Scientist: What surface does the binder cover on this JAB1/MPN/MOV34 metalloenzyme domain-containing protein from Cystobacterineae?

The target sequence is MLALRRGGSEALIPPEVLARMIRHLEAAWPQEGCGVILRSGAGEGGSWRVIPLPNVSPTPHVAYAFAPEAWLQVCLDADARQEEVACVFHSHVDAPAVFSAEDRRQAAPSGIPLLPQVSYVVVAIRGGRAASASRSVWRAGDFQTVPLALADFRFEKPV

The starting minibinder is MDEFDELLELIEEYSKGRNGEPFRKLKRYFSFPRTFITNEEQYERFVKLFRKELKELIKKLEKR

Predicted structure:
């Protein structure tokens, strides 16, 4: 039986949460955007928050980096709110939404993930627009990458 | 051995105890962003914060 855990790195991300992430990443183009998605609560009733973070990489068109103090503030505030980092996300500018060798090295520099319960979302931004996305999860000793379906986030919910 | 490594050794000892989960979580919060540090001033502020948070967590849990 495939055990699909609903918590942690494999939880389904609500479409409105993905839309907020995408808007931030499109706005960062032609630089890589980045941030985290926080999750709280048990099961299907939990809440989700998107926290955009500045990209402070010295080469922001081809890499991302969090300011360490900004990351720590997000984590400590999340702890106080009983939230957890569920995803780290960033964009690739005019390049595919693959979890690259550099992305893997940053996530697991010794071959063991620094954040074992976090998934990584990469969004390909082509010409300022999201084109595709992937989600990578640590499983069975390696990152397993799957496509993440992009809904049409430009439509509001019907009233 | 630099101070970051000394703090890692200390938090690792606490993470092995019965109340180890908060220490394991704090260790992760400080391990990941180290990969983004690019200069010594940023490193020193980062290590100062790590020391502060670890000391506070030890104090909090030892009072119980």
């Amino acid at each position: 039986m495939l055990a699909l855990r609903r918590g942690g790195s494999e939880a389904l991300i609500p479409p409105e949460v993905l839309a907020r992430m995408i808007r931030h990443l499109e706005a960062a183009w032609p630089q890589e955007g980045c941030g985290v998605i926080l999750r709280s609560g048990a099961g299907e009733g939990g809440s989700w928050r998107v926290i955009p973070l500045p990209n402070v990489s010295p080469t922001p068109h081809v890499a991302y980096a969090f300011a360490p103090e900004a990351w720590l503030q997000v984590c400590l505030d999340a702890d106080a709110r009983q939230e957890e980092v569920a995803c780290v996300f960033h964009s690739h500018v005019d390049a595919p939404a693959v979890f690259s060798a550099e992305d893997r090295r940053q996530a697991a520099p010794s071959g063991i993930p620094l954040l074992p319960q976090v998934s990584y979302v990469v969004v390909a931004i082509r010409g300022g627009r999201a084109a595709s996305a992937s989600r990578s999860v640590w499983r069975a000793g390696d990152f397993q990458t799957v496509p993440l379906a992009l809904a049409d986030f430009r439509f509001e919910k019907p009233v | 051995m630099d101070e970051f490594d000394e703090l890692l050794e200390l938090i690792e000892e606490y993470s092995k105890g019965r109340n180890g989960e908060p220490f394991r979580k704090l260790k992760r919060y400080f391990s990941f962003p180290r990969t983004f540090i690019t200069n010594e001033e940023q490193y020193e502020r980062f290590v100062k914060l790590f020391r502060k948070e670890l000391k506070e967590l030890i104090k909090k849990l030892e009072k119980r």

Colleague: Its second and third helices cover a largely hydrophobic target helix, from Pro68 to Asp79, and neighbouring loops around Phe66 and Leu115. Every structure and binding change here is a computed prediction, not an observation.

Scientist: Each step mutates the binder, and the reference is the best design so far. Tyr29 contacts the target's Trp71, Cys75, Leu76 and Asp79; Phe36 its Ala65, Phe66 and Gln106; Leu49 its Leu72. What do Tyr29 to His, Phe36 to Tyr and Leu49 to Tyr do together?

Colleague: They loosen the predicted interaction. Tyr36 gains a hydrogen bond to target Tyr64 but leaves Gln106, and His29 stops packing against Leu76 and Asp79. Lost packing may outweigh the new bond, though no single mutation can be blamed.

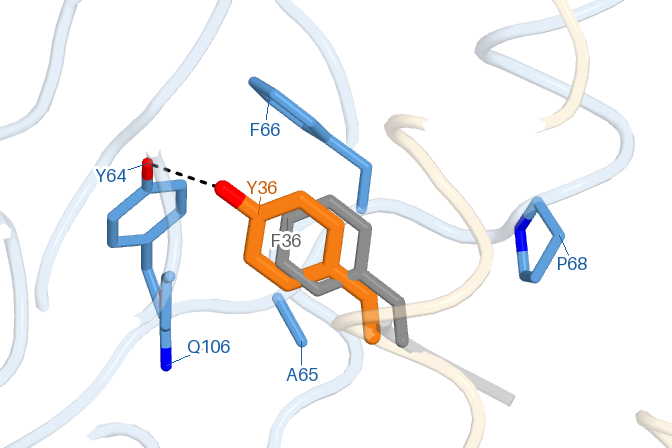
Phe36 to Tyr near target Tyr64, Phe66 and Gln106, with the old side chain gray, the new one orange and target residues blue. Each close-up shows one of several predicted models, with close polar atoms joined by dashes; some don't hold up in repeat predictions, and the text doesn't count them.

Scientist: Gln42 rests against target Pro68. If I introduce Gln42 to Leu with Phe36 to Trp, does binding go down?

Colleague: Yes, predicted binding drops. Trp36 reaches target Tyr64 and Trp71, but Leu42 finds no lasting partner, and binder Phe32 shifts off target Phe66 and Leu114. The larger ring may crowd its neighbour.

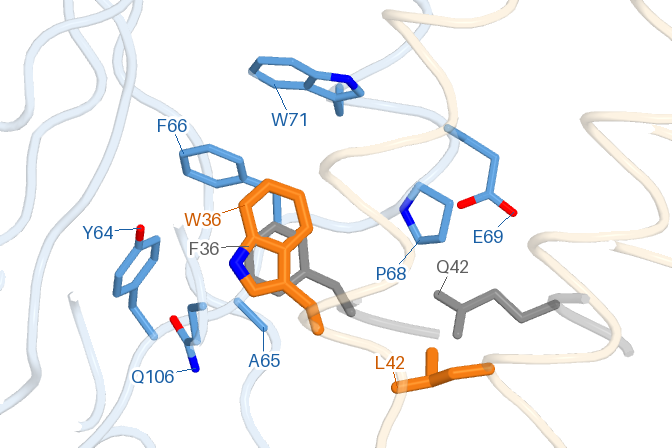
Phe36 to Trp and Gln42 to Leu, with target Phe66, Pro68 and Trp71.

Scientist: Phe30 lies against target Leu72, Glu53 against Leu76, and Thr35 grazes Gln106 and Leu114. Could Phe30 to Ile, Thr35 to Ser and Glu53 to Ile give a tighter hold?

Colleague: No, the modelled hold stays similar, so we keep the starting design. Ile30 still meets target Leu72, and Ile53 touches both leucines. Gains and losses could be cancelling.

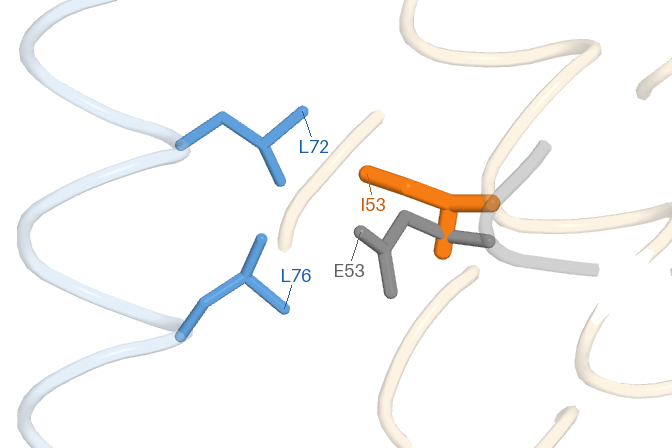
Glu53 to Ile beside target Leu72 and Leu76.

Scientist: Leu26 only brushes target Leu76. Does binding rise after Leu26 to Tyr?

Colleague: Yes, it is predicted to rise, making this the reference. The longer aromatic side chain packs against Leu76, probably covering exposed hydrophobic surface. Binder Phe32 also gains target Val88 and Tyr120.

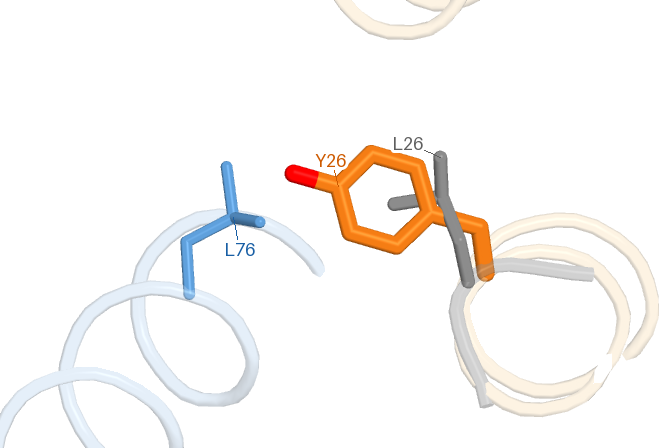
Leu26 to Tyr beside target Leu76.

Scientist: Arg18 and Arg24 have no lasting target contacts, and Arg28 skims the target's Leu114 to Pro116 loop. What do Arg18 to Lys, Arg24 to Lys and Arg28 to Gln do?

Colleague: They tighten the modelled interaction, and all carry forward. Gln28 settles against target Leu115, while the lysines stay clear. A shorter, neutral residue may suit that nonpolar loop, but its contribution isn't isolated.

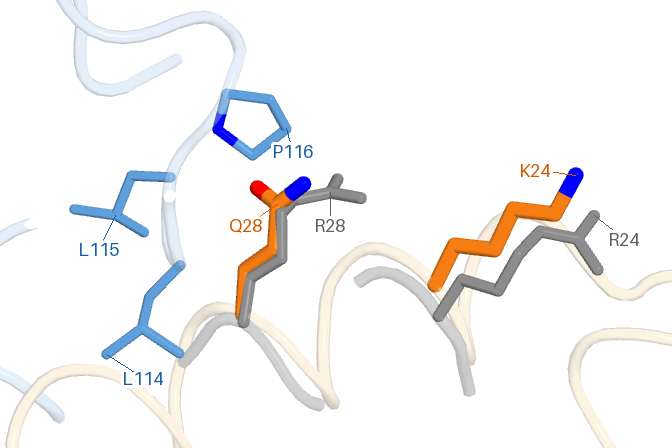
Arg28 to Gln and Arg24 to Lys, with target Leu114, Leu115 and Pro116.

Scientist: Tyr29 packs along the target helix, hydrogen bonding to Asp79 and, through its backbone, Trp71. If I introduce Tyr29 to Thr, does binding go down?

Colleague: Yes, computed binding drops. Thr29 keeps the backbone bond and target Cys75 but loses Leu76 and Asp79. It seems too short to replace the ring.

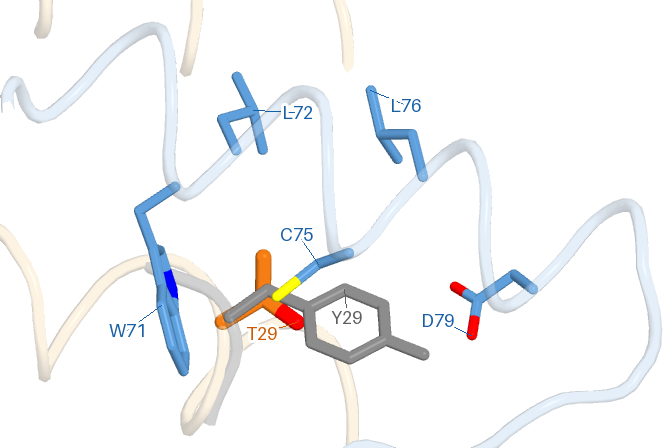
Tyr29 to Thr, with target Trp71, Cys75, Leu76 and Asp79.

Scientist: Lys25 forms a salt bridge with target Asp79. Could Lys25 to Glu give a tighter hold?

Colleague: No, the predicted hold is far looser. The bridge disappears, as does binder Tyr29's hydrogen bond to Asp79. Reversing the charge likely turns attraction into repulsion.

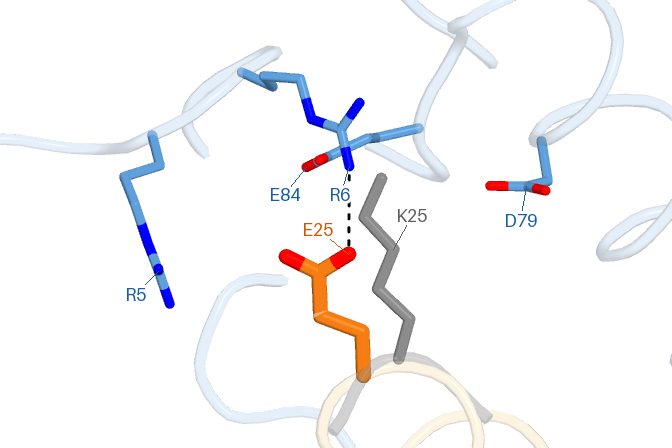
Lys25 to Glu, with target Arg5, Arg6, Asp79 and Glu84.

Scientist: Glu53 still lies against target Leu76. Does binding rise after Glu53 to Ile alone?

Colleague: Yes, it rises in the prediction, and this becomes the reference. Ile53 only lightly touches target Leu72 and Leu76, so the benefit may come from removing a charge beside them. Binder Tyr26 also takes over Tyr29's hydrogen bond to Asp79. The earlier combination may have masked the gain, though its reference differed too.

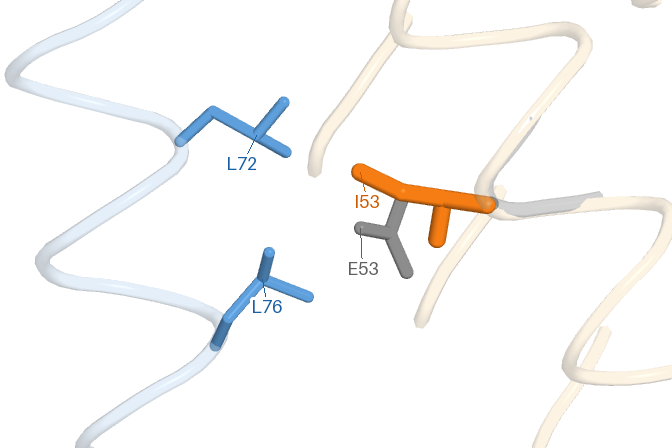
Glu53 to Ile, with target Leu72 and Leu76.

Scientist: Pro33 sits against target Pro68 and Trp71, while Thr35 grazes Gln106, Pro109 and Leu114. What do Pro33 to Ala and Thr35 to Ser do?

Colleague: They tighten the predicted interaction, and both join the reference. Ala33 touches target Pro68 and Leu72, Ser35 hydrogen bonds to Gln106, and binder Tyr26 gains a bond to target Cys75's backbone. Alanine restores the backbone NH that proline lacks, perhaps helping the helix settle, but either mutation could be responsible.

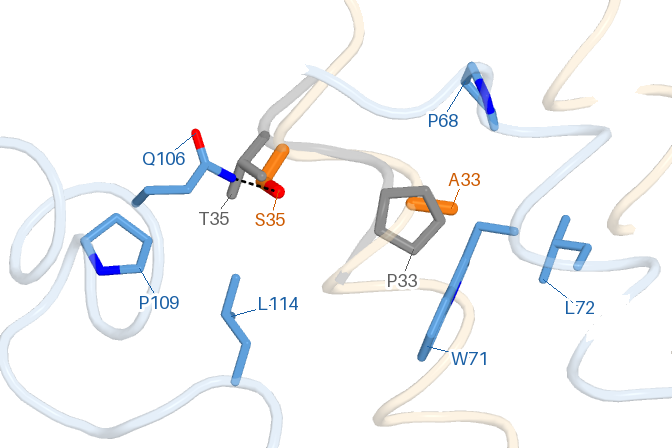
Pro33 to Ala and Thr35 to Ser, with target Pro68, Trp71, Leu72 and Gln106.

Scientist: Tyr26 now bonds to target Cys75 and Asp79, and Phe32 nestles among Phe66, Trp71, Val88, Leu114 and Leu115. If I introduce Tyr26 to Leu and Phe32 to Tyr, does binding go down?

Colleague: Yes, modelled binding drops. Leu26 cannot make those hydrogen bonds and hardly reaches target Leu76, while Tyr32 loses just Val88. That points toward position 26, without settling it.

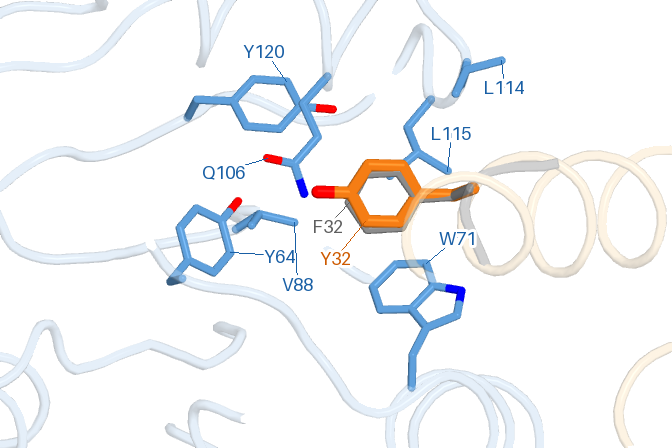
Phe32 to Tyr among target Trp71, Val88, Leu114 and Leu115.

Scientist: In that same hydrophobic pocket, could Phe32 to Ile give a tighter hold?

Colleague: No, a much looser one is predicted. Ile32 loses target Phe66 and Val88, and binder Tyr26, Gln28 and Tyr29 lose contacts too. A short, branched side chain probably underfills the pocket.

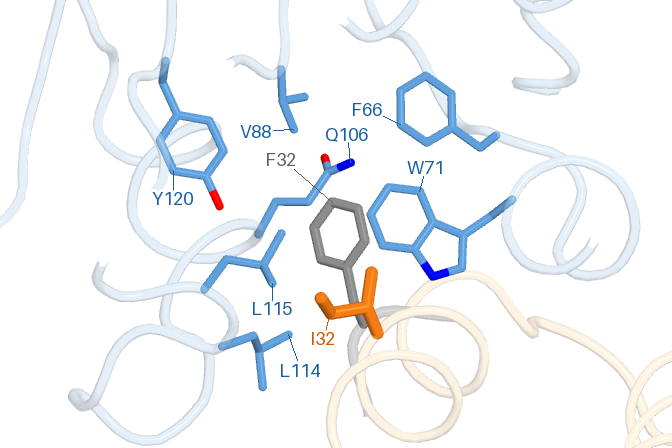
Phe32 to Ile among target Phe66, Trp71, Val88 and Leu115.

Scientist: Starting again from phenylalanine in the pocket, does binding rise after Phe32 to Tyr alone?

Colleague: No, predicted binding stays flat, and Phe32 remains. Tyrosine loses target Val88 but keeps Phe66, so the aromatic ring seems to be what matters. This also implicates Tyr26 to Leu in the earlier paired drop.

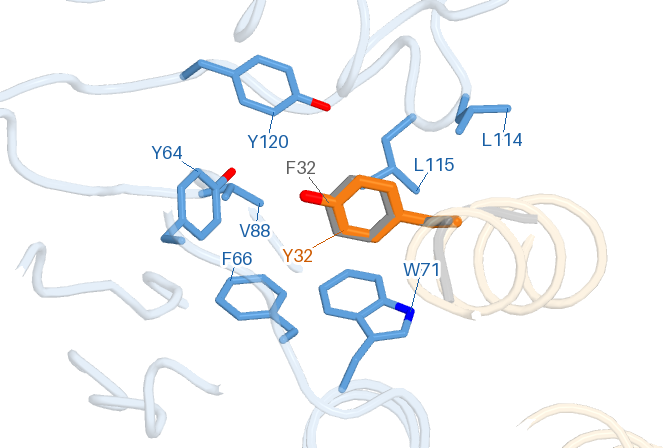
Phe32 to Tyr, with target Phe66, Trp71, Val88 and Tyr120.

Scientist: Besides its hydrogen bonds, Tyr26 packs against target Leu76 and Asp79. What does Tyr26 to His do?

Colleague: It loosens the computed interaction. His26 makes only glancing contact with them, and the hydrogen bonds vanish. Like leucine, it apparently lacks tyrosine's reach.

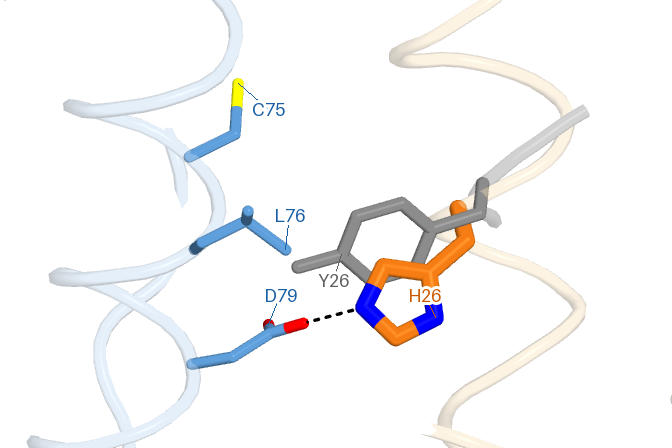
Tyr26 to His beside target Cys75, Leu76 and Asp79.

Scientist: Gln28 touches target Pro116, and Ala33 touches Pro68 and Leu72. If I introduce Gln28 to Glu and Ala33 to Pro, does binding go down?

Colleague: Yes, it is expected to drop. Glu28 keeps target Pro116, Pro33 trades Leu72 for Trp71, and binder Tyr26 loses its bond to Cys75. Proline may reposition the helix, or the charge may suit the nonpolar loop poorly.

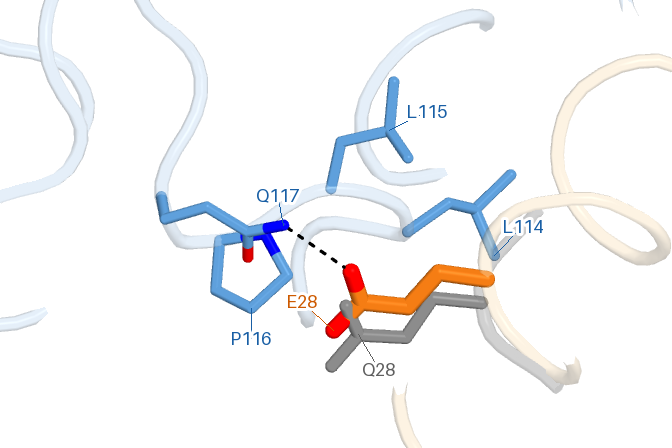
Gln28 to Glu beside target Leu115, Pro116 and Gln117.

Scientist: Pro22 makes no lasting contact with the target. Could Pro22 to Ile give a tighter hold?

Colleague: No, the predicted hold stays similar, so Pro22 stays. Ile22 finds no partner either, which may explain it, although binder Tyr26 and Tyr29 lose some contact.

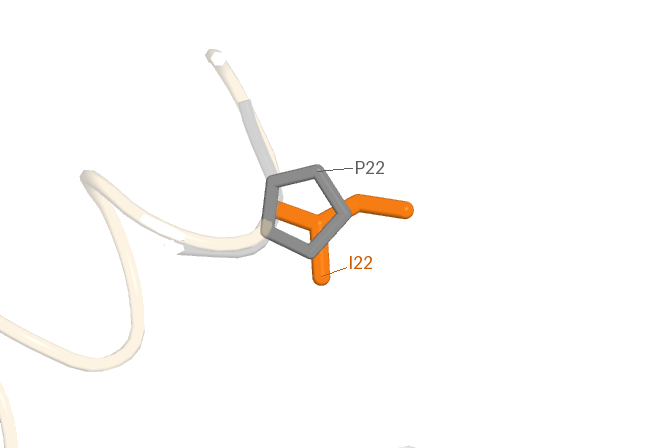
Pro22 to Ile, with no target residue close enough to draw.

Scientist: Arg45 forms a salt bridge with target Glu69, and Phe46 rests on Leu72. Does binding rise after Arg45 to Phe and Phe46 to Gln?

Colleague: No, it stays flat in the model, and the reference stands. Phe45 packs against target Glu69, and Gln46 against Pro68. The new packing may offset the lost bridge, but the contacts leave that uncertain.

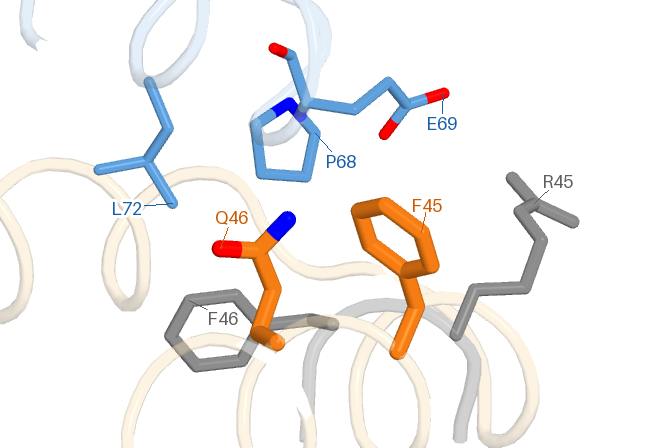
Arg45 to Phe and Phe46 to Gln, with target Pro68, Glu69 and Leu72.

Scientist: Which design comes out best overall?

Colleague: The current reference, predicted to bind far better than the start, with a confidently modelled interface. It carries Arg18 to Lys, Arg24 to Lys, Leu26 to Tyr, Arg28 to Gln, Pro33 to Ala, Thr35 to Ser and Glu53 to Ile.

Its sequence is MDEFDELLELIEEYSKGKNGEPFKKYKQYFSFARSFITNEEQYERFVKLFRKILKELIKKLEKR

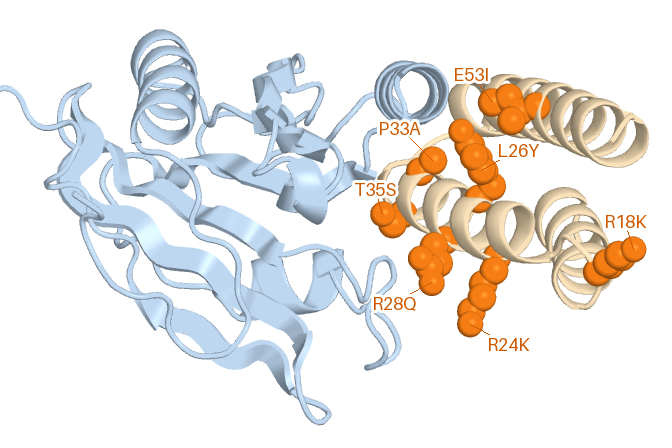
The final complex, with the target pale blue, the binder pale orange and side chains that differ from the start as orange spheres.

Scientist: So what does this target want from a binder?

Colleague: The predictions favor a second helix that supplies lysine at 25 opposite target Asp79, and an aromatic ring at 32, phenylalanine or tyrosine, in the pocket by target Phe66 and Trp71. They favor tyrosine at 26, long enough to cover target Leu76 and hydrogen bond to Cys75 and Asp79, and tyrosine at 29 along the same target helix. On the binder's third helix, nonpolar isoleucine at 53 suits target Leu72 and Leu76.

Neutral Gln28, small Ala33, hydrogen-bonding Ser35 and the original Phe36 are favored too, though only on evidence from combined mutations. The things to avoid are a negative charge at 25 or isoleucine at 32, the largest predicted losses, followed by shorter side chains at 26 and 29.